# A helical minibinder against a DUF3253 domain-containing protein

The target was a DUF3253 domain-containing protein, with this sequence: MDPVETAIFDLLAKLPAGKSVSPEEVARALDATGWRRELGKVRAVAIGLARSGRLVILRHGKPADPDDFKGVWRMRLPQPDGAA

The starting design was a minibinder of 93 residues: MEREIEEVKRRLREVIRRLEEARRRYAGHITPEFLDFHTKVFNYLSMFTYVTARALEIGNFEEVRELMRQGREFARAAEERLERIERELRRAQ

Folding the sequences together gives this model.
């Protein structure tokens, strides 16, 4: 498993389902002092996970299109919403 | 708690097994929507398996209970959709 993917799911495992984490929180878990240079990798991995249905990207508290989002974002585990 | 996690996983594996059997039996009628659904169930099972194991290791039992609740809801929805898919495929042959 990719180290960034591991960091994302490990952080999400610490929180109640439905709660989110930020890219900064993930980046800091990867490298506490050099976290800013991890942000690009975090975004790329999060997009891949969201495309595969293993993660949800959030903007303003709402699910966002992993192929078309900008600005401040967070991520959480998928929730059941019918028709799976 | 671990028994309940395994039951969710068993239900999702059974959905996957039945989708694989349907793919073989009805090969000429398989749609992109069928393949997308198969992929979604597989990926959900993968994520569920990892995150529940990790939450248990940490001792985050509130998270585990919520994941089991959501997993049961997902499994129910997936089973219902599978039944519709199987019915539609039987009609098409």
């Amino acid at each position: 498993m990719d180290p960034v993917e591991t960091a994302i799911f490990d952080l999400l495992a610490k929180l109640p389902a439905g709660k989110s984490v930020s890219p900064e929180e993930v980046a800091r878990a990867l490298d506490a002092t050099g976290w800013r240079r991890e942000l690009g990798k975090v975004r790329a991995v999060a997009i891949g996970l969201a495309r595969s249905g293993r993660l949800v990207i959030l903007r303003h508290g709402k699910p966002a299109d992993p192929d078309d989002f900008k600005g401040v974002w967070r991520m959480r585990l998928p929730q059941p919403d019918g028709a799976a | 708690m671990e028994r309940e996690i395994e039951e969710v996983k068993r239900r999702l594996r059974e959905v996957i097994r039945r989708l694989e059997e349907a793919r073989r039996r009805y090969a000429g009628h398989i749609t992109p929507e069928f393949l997308d659904f198969h992929t979604k169930v597989f990926n959900y099972l993968s994520m569920f398996t990892y995150v529940t194991a990790r939450a248990l290791e940490i001792g985050n039992f509130e998270e585990v209970r919520e994941l089991m609740r959501q997993g049961r809801e997902f499994a129910r929805a997936a089973e219902e959709r599978l039944e519709r898919i199987e019915r539609e495929l039987r009609r098409a042959q």

The site on the target included a helix carrying Phe9, Asp10, Ala13 and Lys14, followed by a loop from Leu15 to Ala17. It also took in the stretch from Arg51 to Arg54 and the tail from Leu77 to Ala84. The binder met this surface with helix 2, helix 3 and the loop between them. All structures and binding effects described here were predicted by computer, and none was measured in a laboratory.

Each trial made one substitution in the incumbent, the best design up to that point, and was compared with it. Substitutions always refer to the binder.

## The middle of helices 2 and 3

Trial 1 made Val51Asp in helix 2, where the valine lay against target Phe9, Ala13 and Leu77. Predicted affinity fell sharply relative to the incumbent. The variant could not be placed on the target with confidence, so it had no new contacts to inspect. A likely reason is that aspartate would have to shed its water to enter a hydrophobic patch that offered little in return.

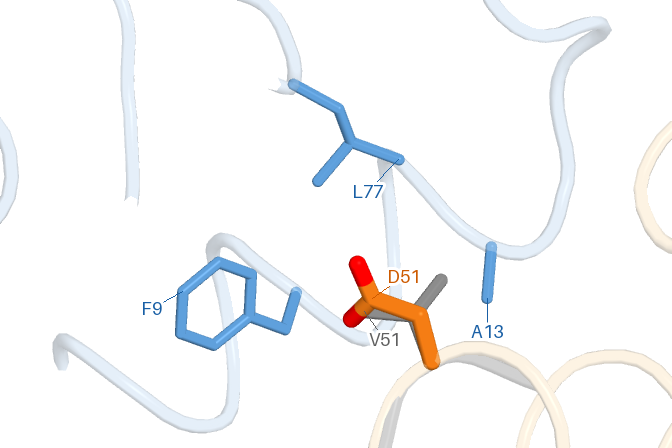
Val51Asp is laid onto the earlier design's pose, with the old side chain in gray, the new one in orange, and target Phe9, Ala13 and Leu77 in blue. Throughout, dashed lines are the polar contacts of just the one model drawn; the text follows the consensus of the predictions, so the two can differ.

Trial 2 made Phe74Pro in helix 3, replacing a ring that rested on target Pro80. Under this substitution, modelled binding was far worse, and no reliable complex emerged. Proline lacks the backbone NH that a helix uses for hydrogen bonding, so it may have distorted helix 3 as well as removing the aromatic contact. The trial could not separate these effects.

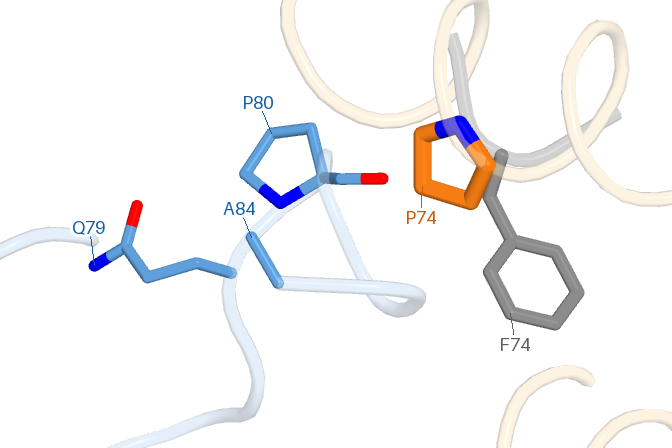
Phe74Pro is shown with target Gln79, Pro80 and Ala84.

Trial 3 made Arg54Ile in helix 2. The binder's arginine lay across target Asp10 and Ala13 and formed a salt bridge with the aspartate. The variant was predicted to bind much more weakly, and its position on the target was uncertain. Isoleucine is shorter and uncharged, which suggested that the loss of charge pairing mattered.

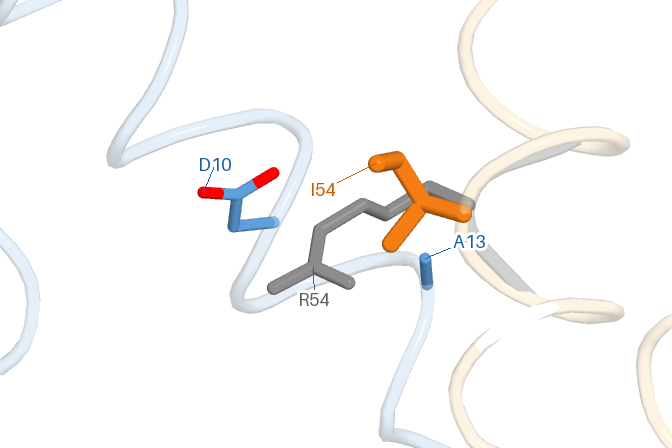
Arg54Ile is shown with target Asp10 and Ala13.

Trial 4, Val51Lys, returned to the valine that touched target Phe9, Ala13 and Leu77. According to the prediction, this variant bound far worse than the incumbent, with no dependable bound arrangement. Charges of both signs had now fared badly here, so the patch probably called for a compact, nonpolar side chain.

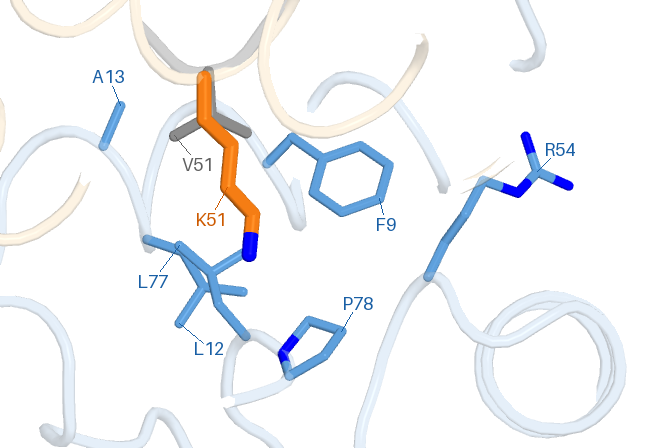
Val51Lys is laid onto the earlier design's pose, among target Phe9, Leu12, Ala13, Arg54, Leu77 and Pro78.

Trial 5 made Arg54Tyr, putting an aromatic side chain in place of the arginine paired with target Asp10. Computed affinity dropped steeply, and the binding geometry was left unresolved. Tyrosine is large and can donate a hydrogen bond, but these properties apparently could not replace a flexible side chain with a positive tip.

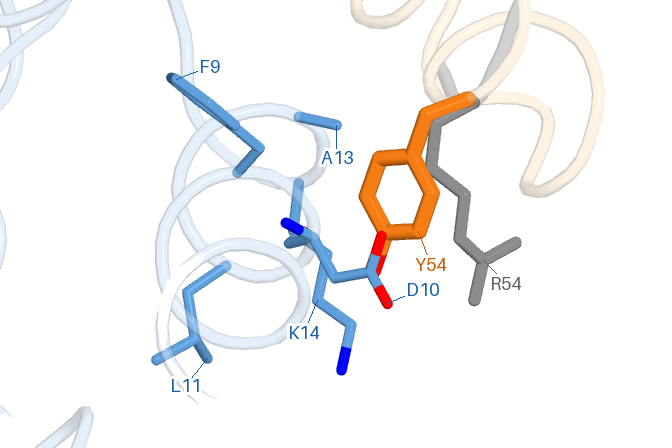
Arg54Tyr is laid onto the earlier design's pose, beside target Phe9, Asp10, Leu11, Ala13 and Lys14.

Trial 6 made Glu73Gln in helix 3, where the glutamate leaned on target Pro80. Predicted binding was essentially unaffected, and the substitution was not kept. Glutamine touched the same proline. The two side chains have nearly the same shape, so this contact probably owed little to charge.

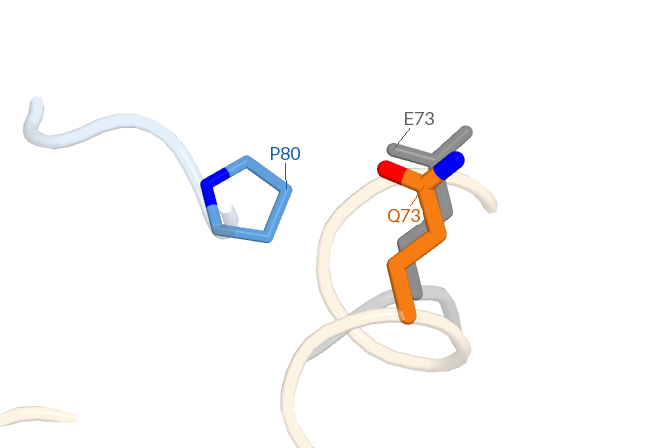
Glu73Gln is shown with target Pro80.

Trial 7 made Arg54Val, again replacing the arginine that spanned target Asp10 and Ala13. The variant was expected to bind far worse and gave no trustworthy placement. Isoleucine, tyrosine and valine differ in size and shape, but none can form a salt bridge, making its loss the simplest explanation for all three results.

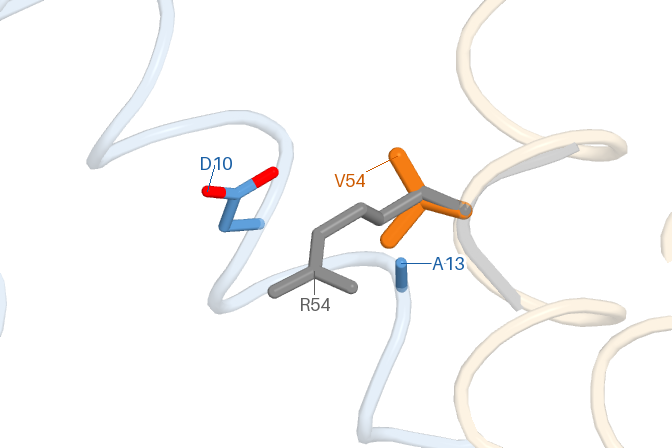
Arg54Val is laid onto the earlier design's pose, beside target Asp10 and Ala13.

## Farther along helix 3

Trial 8 made Ala78Gly, at an alanine with no consistent target contact. According to the prediction, the variant bound much like the incumbent, which stayed in place. Glycine made no steady contact either, while binder Arg81 lost its hydrogen bonds to the backbone of target Ala83 and Ala84. Those bonds therefore seemed to contribute little in this design.

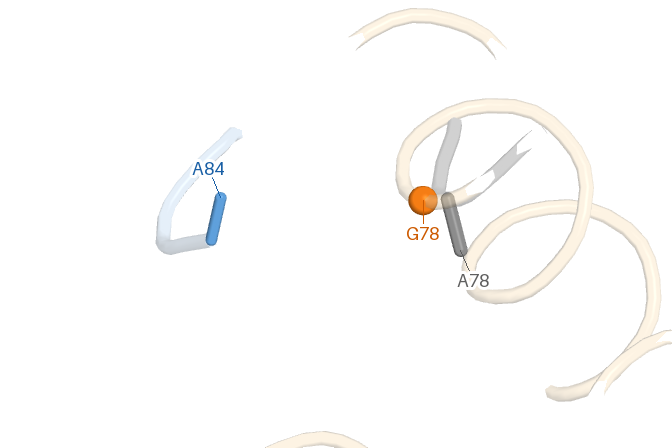
Ala78Gly is shown with target Ala84.

Trial 9, Glu80Arg, reversed the charge of another residue that had no lasting contact with the target. Modelled affinity was roughly maintained, and the starting design remained the incumbent. The arginine also found no stable partner, and elsewhere binder Glu63 lost contact with target Pro16. The charge probably mattered little because it lay outside the contact surface.

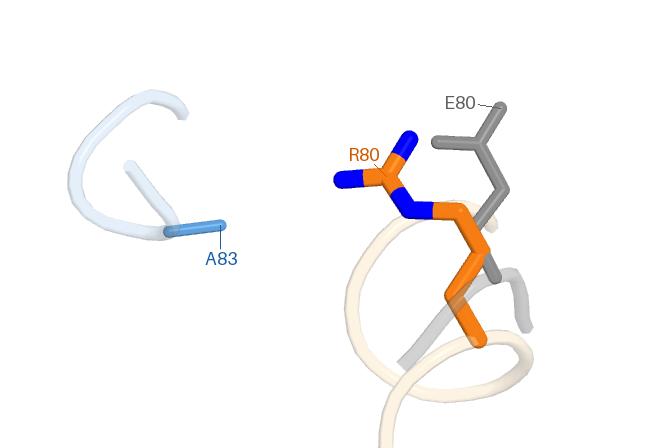
Glu80Arg is shown with target Ala83.

## Around target Ser52 and the tail

Trial 10 made Asn43Gly in helix 2. The asparagine had hydrogen-bonded to the backbone of target Ser52 and pressed against target Ser52 and Arg54. Under this substitution, predicted binding was far better, and the variant became the incumbent.

Glycine only grazed target Ser52, Gly53 and Arg54, but binder Thr39 now reached target Ser52, and binder Ser46 reached target Arg54. Meanwhile, binder Met47 lost contact with target Phe9, and binder Glu66 with target Ala17. Removing the side chain plausibly let helix 2 settle closer to this part of the target. A residue can make a hydrogen bond and still obstruct a better fit.

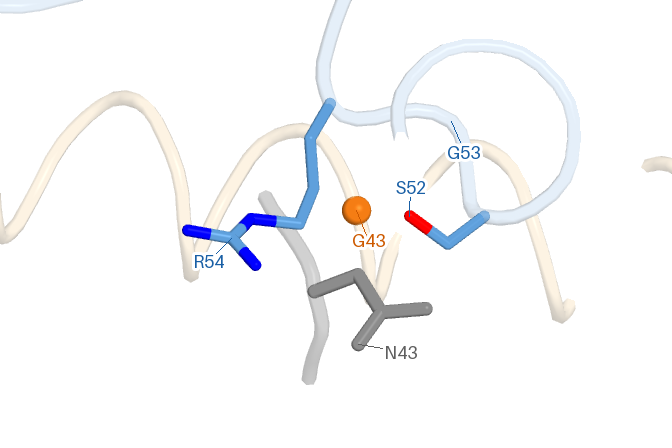
Asn43Gly is shown with target Ser52, Gly53 and Arg54.

Trial 11 made Ala77Leu in helix 3, where the alanine just brushed target Ala83. The variant was predicted to bind better and became the incumbent, carrying Gly43 with it. The new leucine lay against target Pro80 and Ala83, and binder Gln70 gained a hydrogen bond to target Gln79. The larger nonpolar side chain probably filled space beside the tail that alanine had left open.

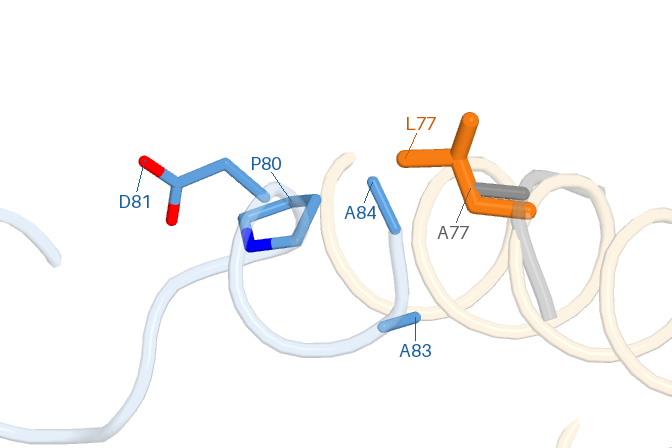
Ala77Leu is shown with target Pro80, Asp81, Ala83 and Ala84.

Trial 12 made Arg81Tyr, replacing an arginine that touched target Ala84 and hydrogen-bonded to its backbone. According to the prediction, the variant bound worse than the incumbent. Tyrosine only skimmed target Ala83 and Ala84. Binder Phe37 gained contact with target Ala83 while binder Leu77 lost it, and the bond from binder Gln70 to target Gln79 disappeared. Since trial 8 had lost the arginine's hydrogen bonds without evident cost, the wider rearrangement along the tail may have mattered more.

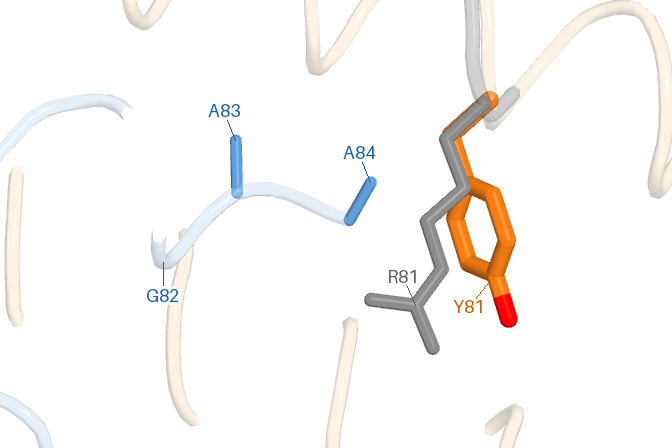
Arg81Tyr is shown with target Gly82, Ala83 and Ala84.

Trial 13 made Lys40His in helix 2, where the lysine had only glancing contact with target Gly53 and Gly82. Computed affinity decreased, and lysine was retained. Histidine sat more firmly against target Gly53, but binder Gln70 again lost its bond to target Gln79. The local contacts did not clearly explain the decline.

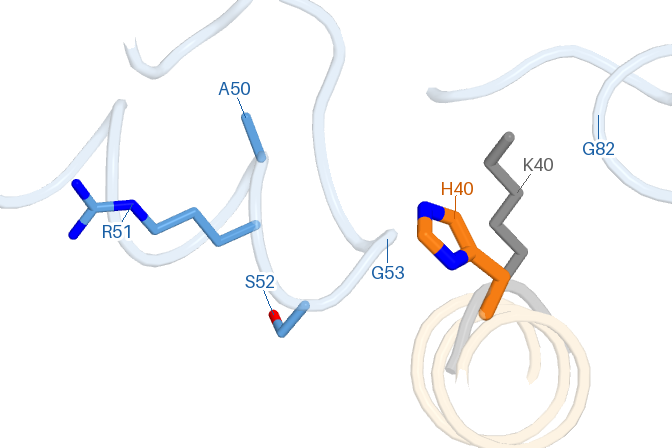
Lys40His is shown with target Ala50, Arg51, Ser52, Gly53 and Gly82.

## The binder's loop and its flanking helices

Trial 14 made Asn60Glu in the loop, where the asparagine hydrogen-bonded to the backbone of target Ala13 and Lys14. Under this substitution, modelled binding was much worse, and no convincing complex was found. Asparagine's amide can donate hydrogen bonds to backbone carbonyls, whereas glutamate's carboxylate cannot. A negative charge was probably also unwelcome at the C-terminal end of the target helix, where carbonyl oxygens are exposed.

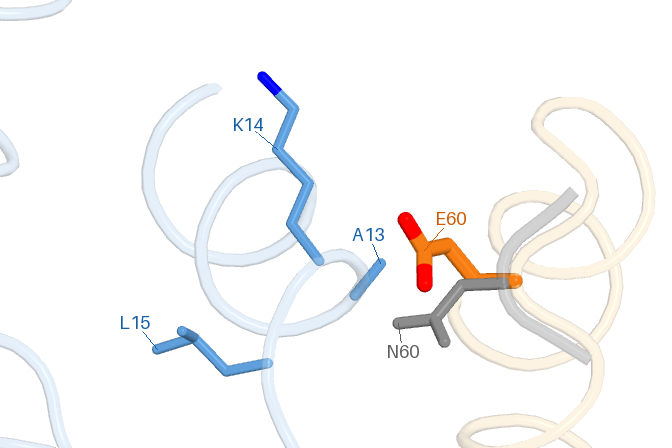
Asn60Glu is laid onto the earlier design's pose, beside target Ala13, Lys14 and Leu15.

Trial 15 made Gly43Glu, at the helix 2 glycine that lightly touched target Ser52, Gly53 and Arg54. The variant was expected to bind far worse, and its placement was unreliable. Both asparagine and glutamate had now compared poorly with glycine, supporting the idea that space was tight, although glutamate's charge may have added to the penalty.

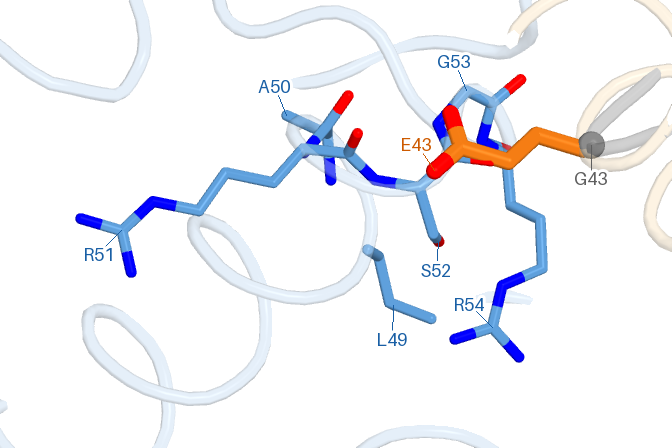
Gly43Glu is laid onto the earlier design's pose, beside target Leu49 through Arg54.

Trial 16 made Thr39His, one helical turn away, where the threonine rested on target Ser52. According to the prediction, the variant bound worse than the incumbent and was set aside. Histidine touched target Arg51 and Ser52 and hydrogen-bonded to the backbone of that arginine, while binder Gln70 lost its bond to target Gln79. The bulkier ring may have gained its local contacts at the expense of the overall fit.

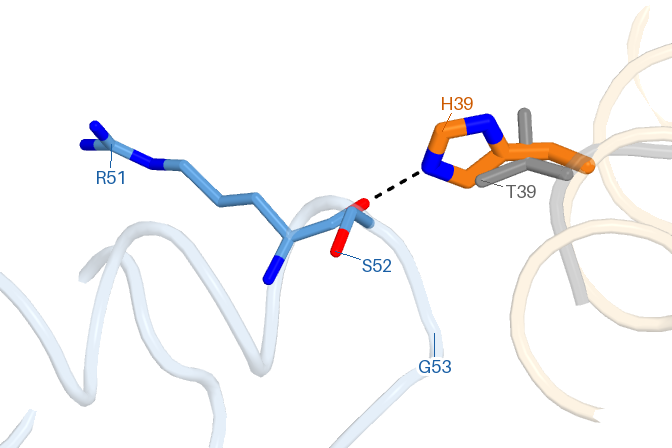
Thr39His is shown with target Arg51, Ser52 and Gly53.

Trial 17 made Glu63Leu near the start of helix 3. The glutamate had lain against target Pro16 and Ala17, with a hydrogen bond to the latter's backbone. Predicted affinity increased, and the variant became the incumbent.

Leucine contacted target Ala13 and Ala17. Elsewhere, binder Lys40 settled against target Ser52 and Gly53, and binder Met47 regained target Phe9. Binder Ser46 lost contact with target Arg54, while target Lys14 lost both its contact with binder Ile58 and its backbone hydrogen bond from binder Asn60. A nonpolar side chain probably suited the alanines better than a carboxylate did, though the distant shifts may also have contributed.

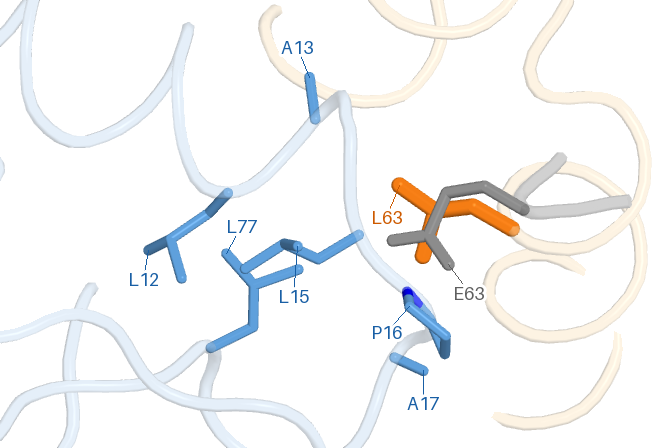
Glu63Leu is shown with target Leu12, Ala13, Leu15, Pro16, Ala17 and Leu77.

## The interface as a whole

The best design combined Asn43Gly, Ala77Leu and Glu63Leu, and was predicted to bind far better than the start, in a confidently modelled complex.

Its sequence was: MEREIEEVKRRLREVIRRLEEARRRYAGHITPEFLDFHTKVFGYLSMFTYVTARALEIGNFELVRELMRQGREFARLAEERLERIERELRRAQ

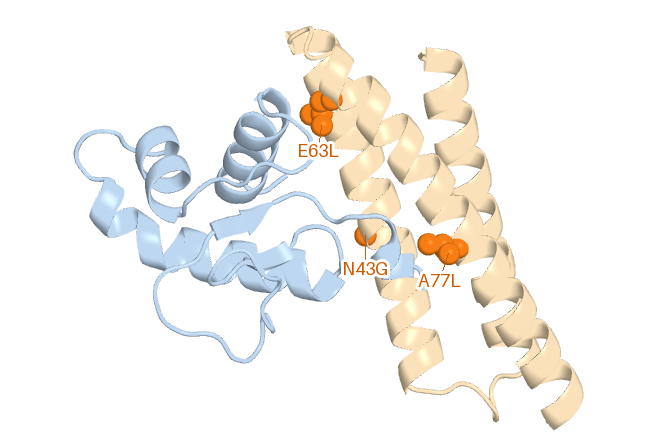
The whole final complex is shown with the target in pale blue, the binder in pale orange, and the side chains that differ from the start as orange spheres.

Against the target helix, the predictions favored compact, nonpolar Val51 on the binder, with binder Arg54 supplying a positive partner for target Asp10. Binder Met47 and Tyr50 also contacted this helix but were never varied. Where the helix ended, the preference was for a hydrogen-bond donor, binder Asn60, and a hydrophobic neighbor, binder Leu63.

Near target Ser52, the predictions favored glycine at binder position 43, with Thr39 and Lys40 preferred to histidine. Along the tail, they favored hydrophobic cover for target Pro80 and Ala83 from binder Phe74 and Leu77, and arginine over tyrosine at binder position 81. Binder positions 73, 78 and 80 each tolerated the one substitution tried.

The binder changes to avoid, by these predictions, were a charge at position 51, loss of the positive side chain at 54, an acid at 60, a proline at 74 and added bulk at 43.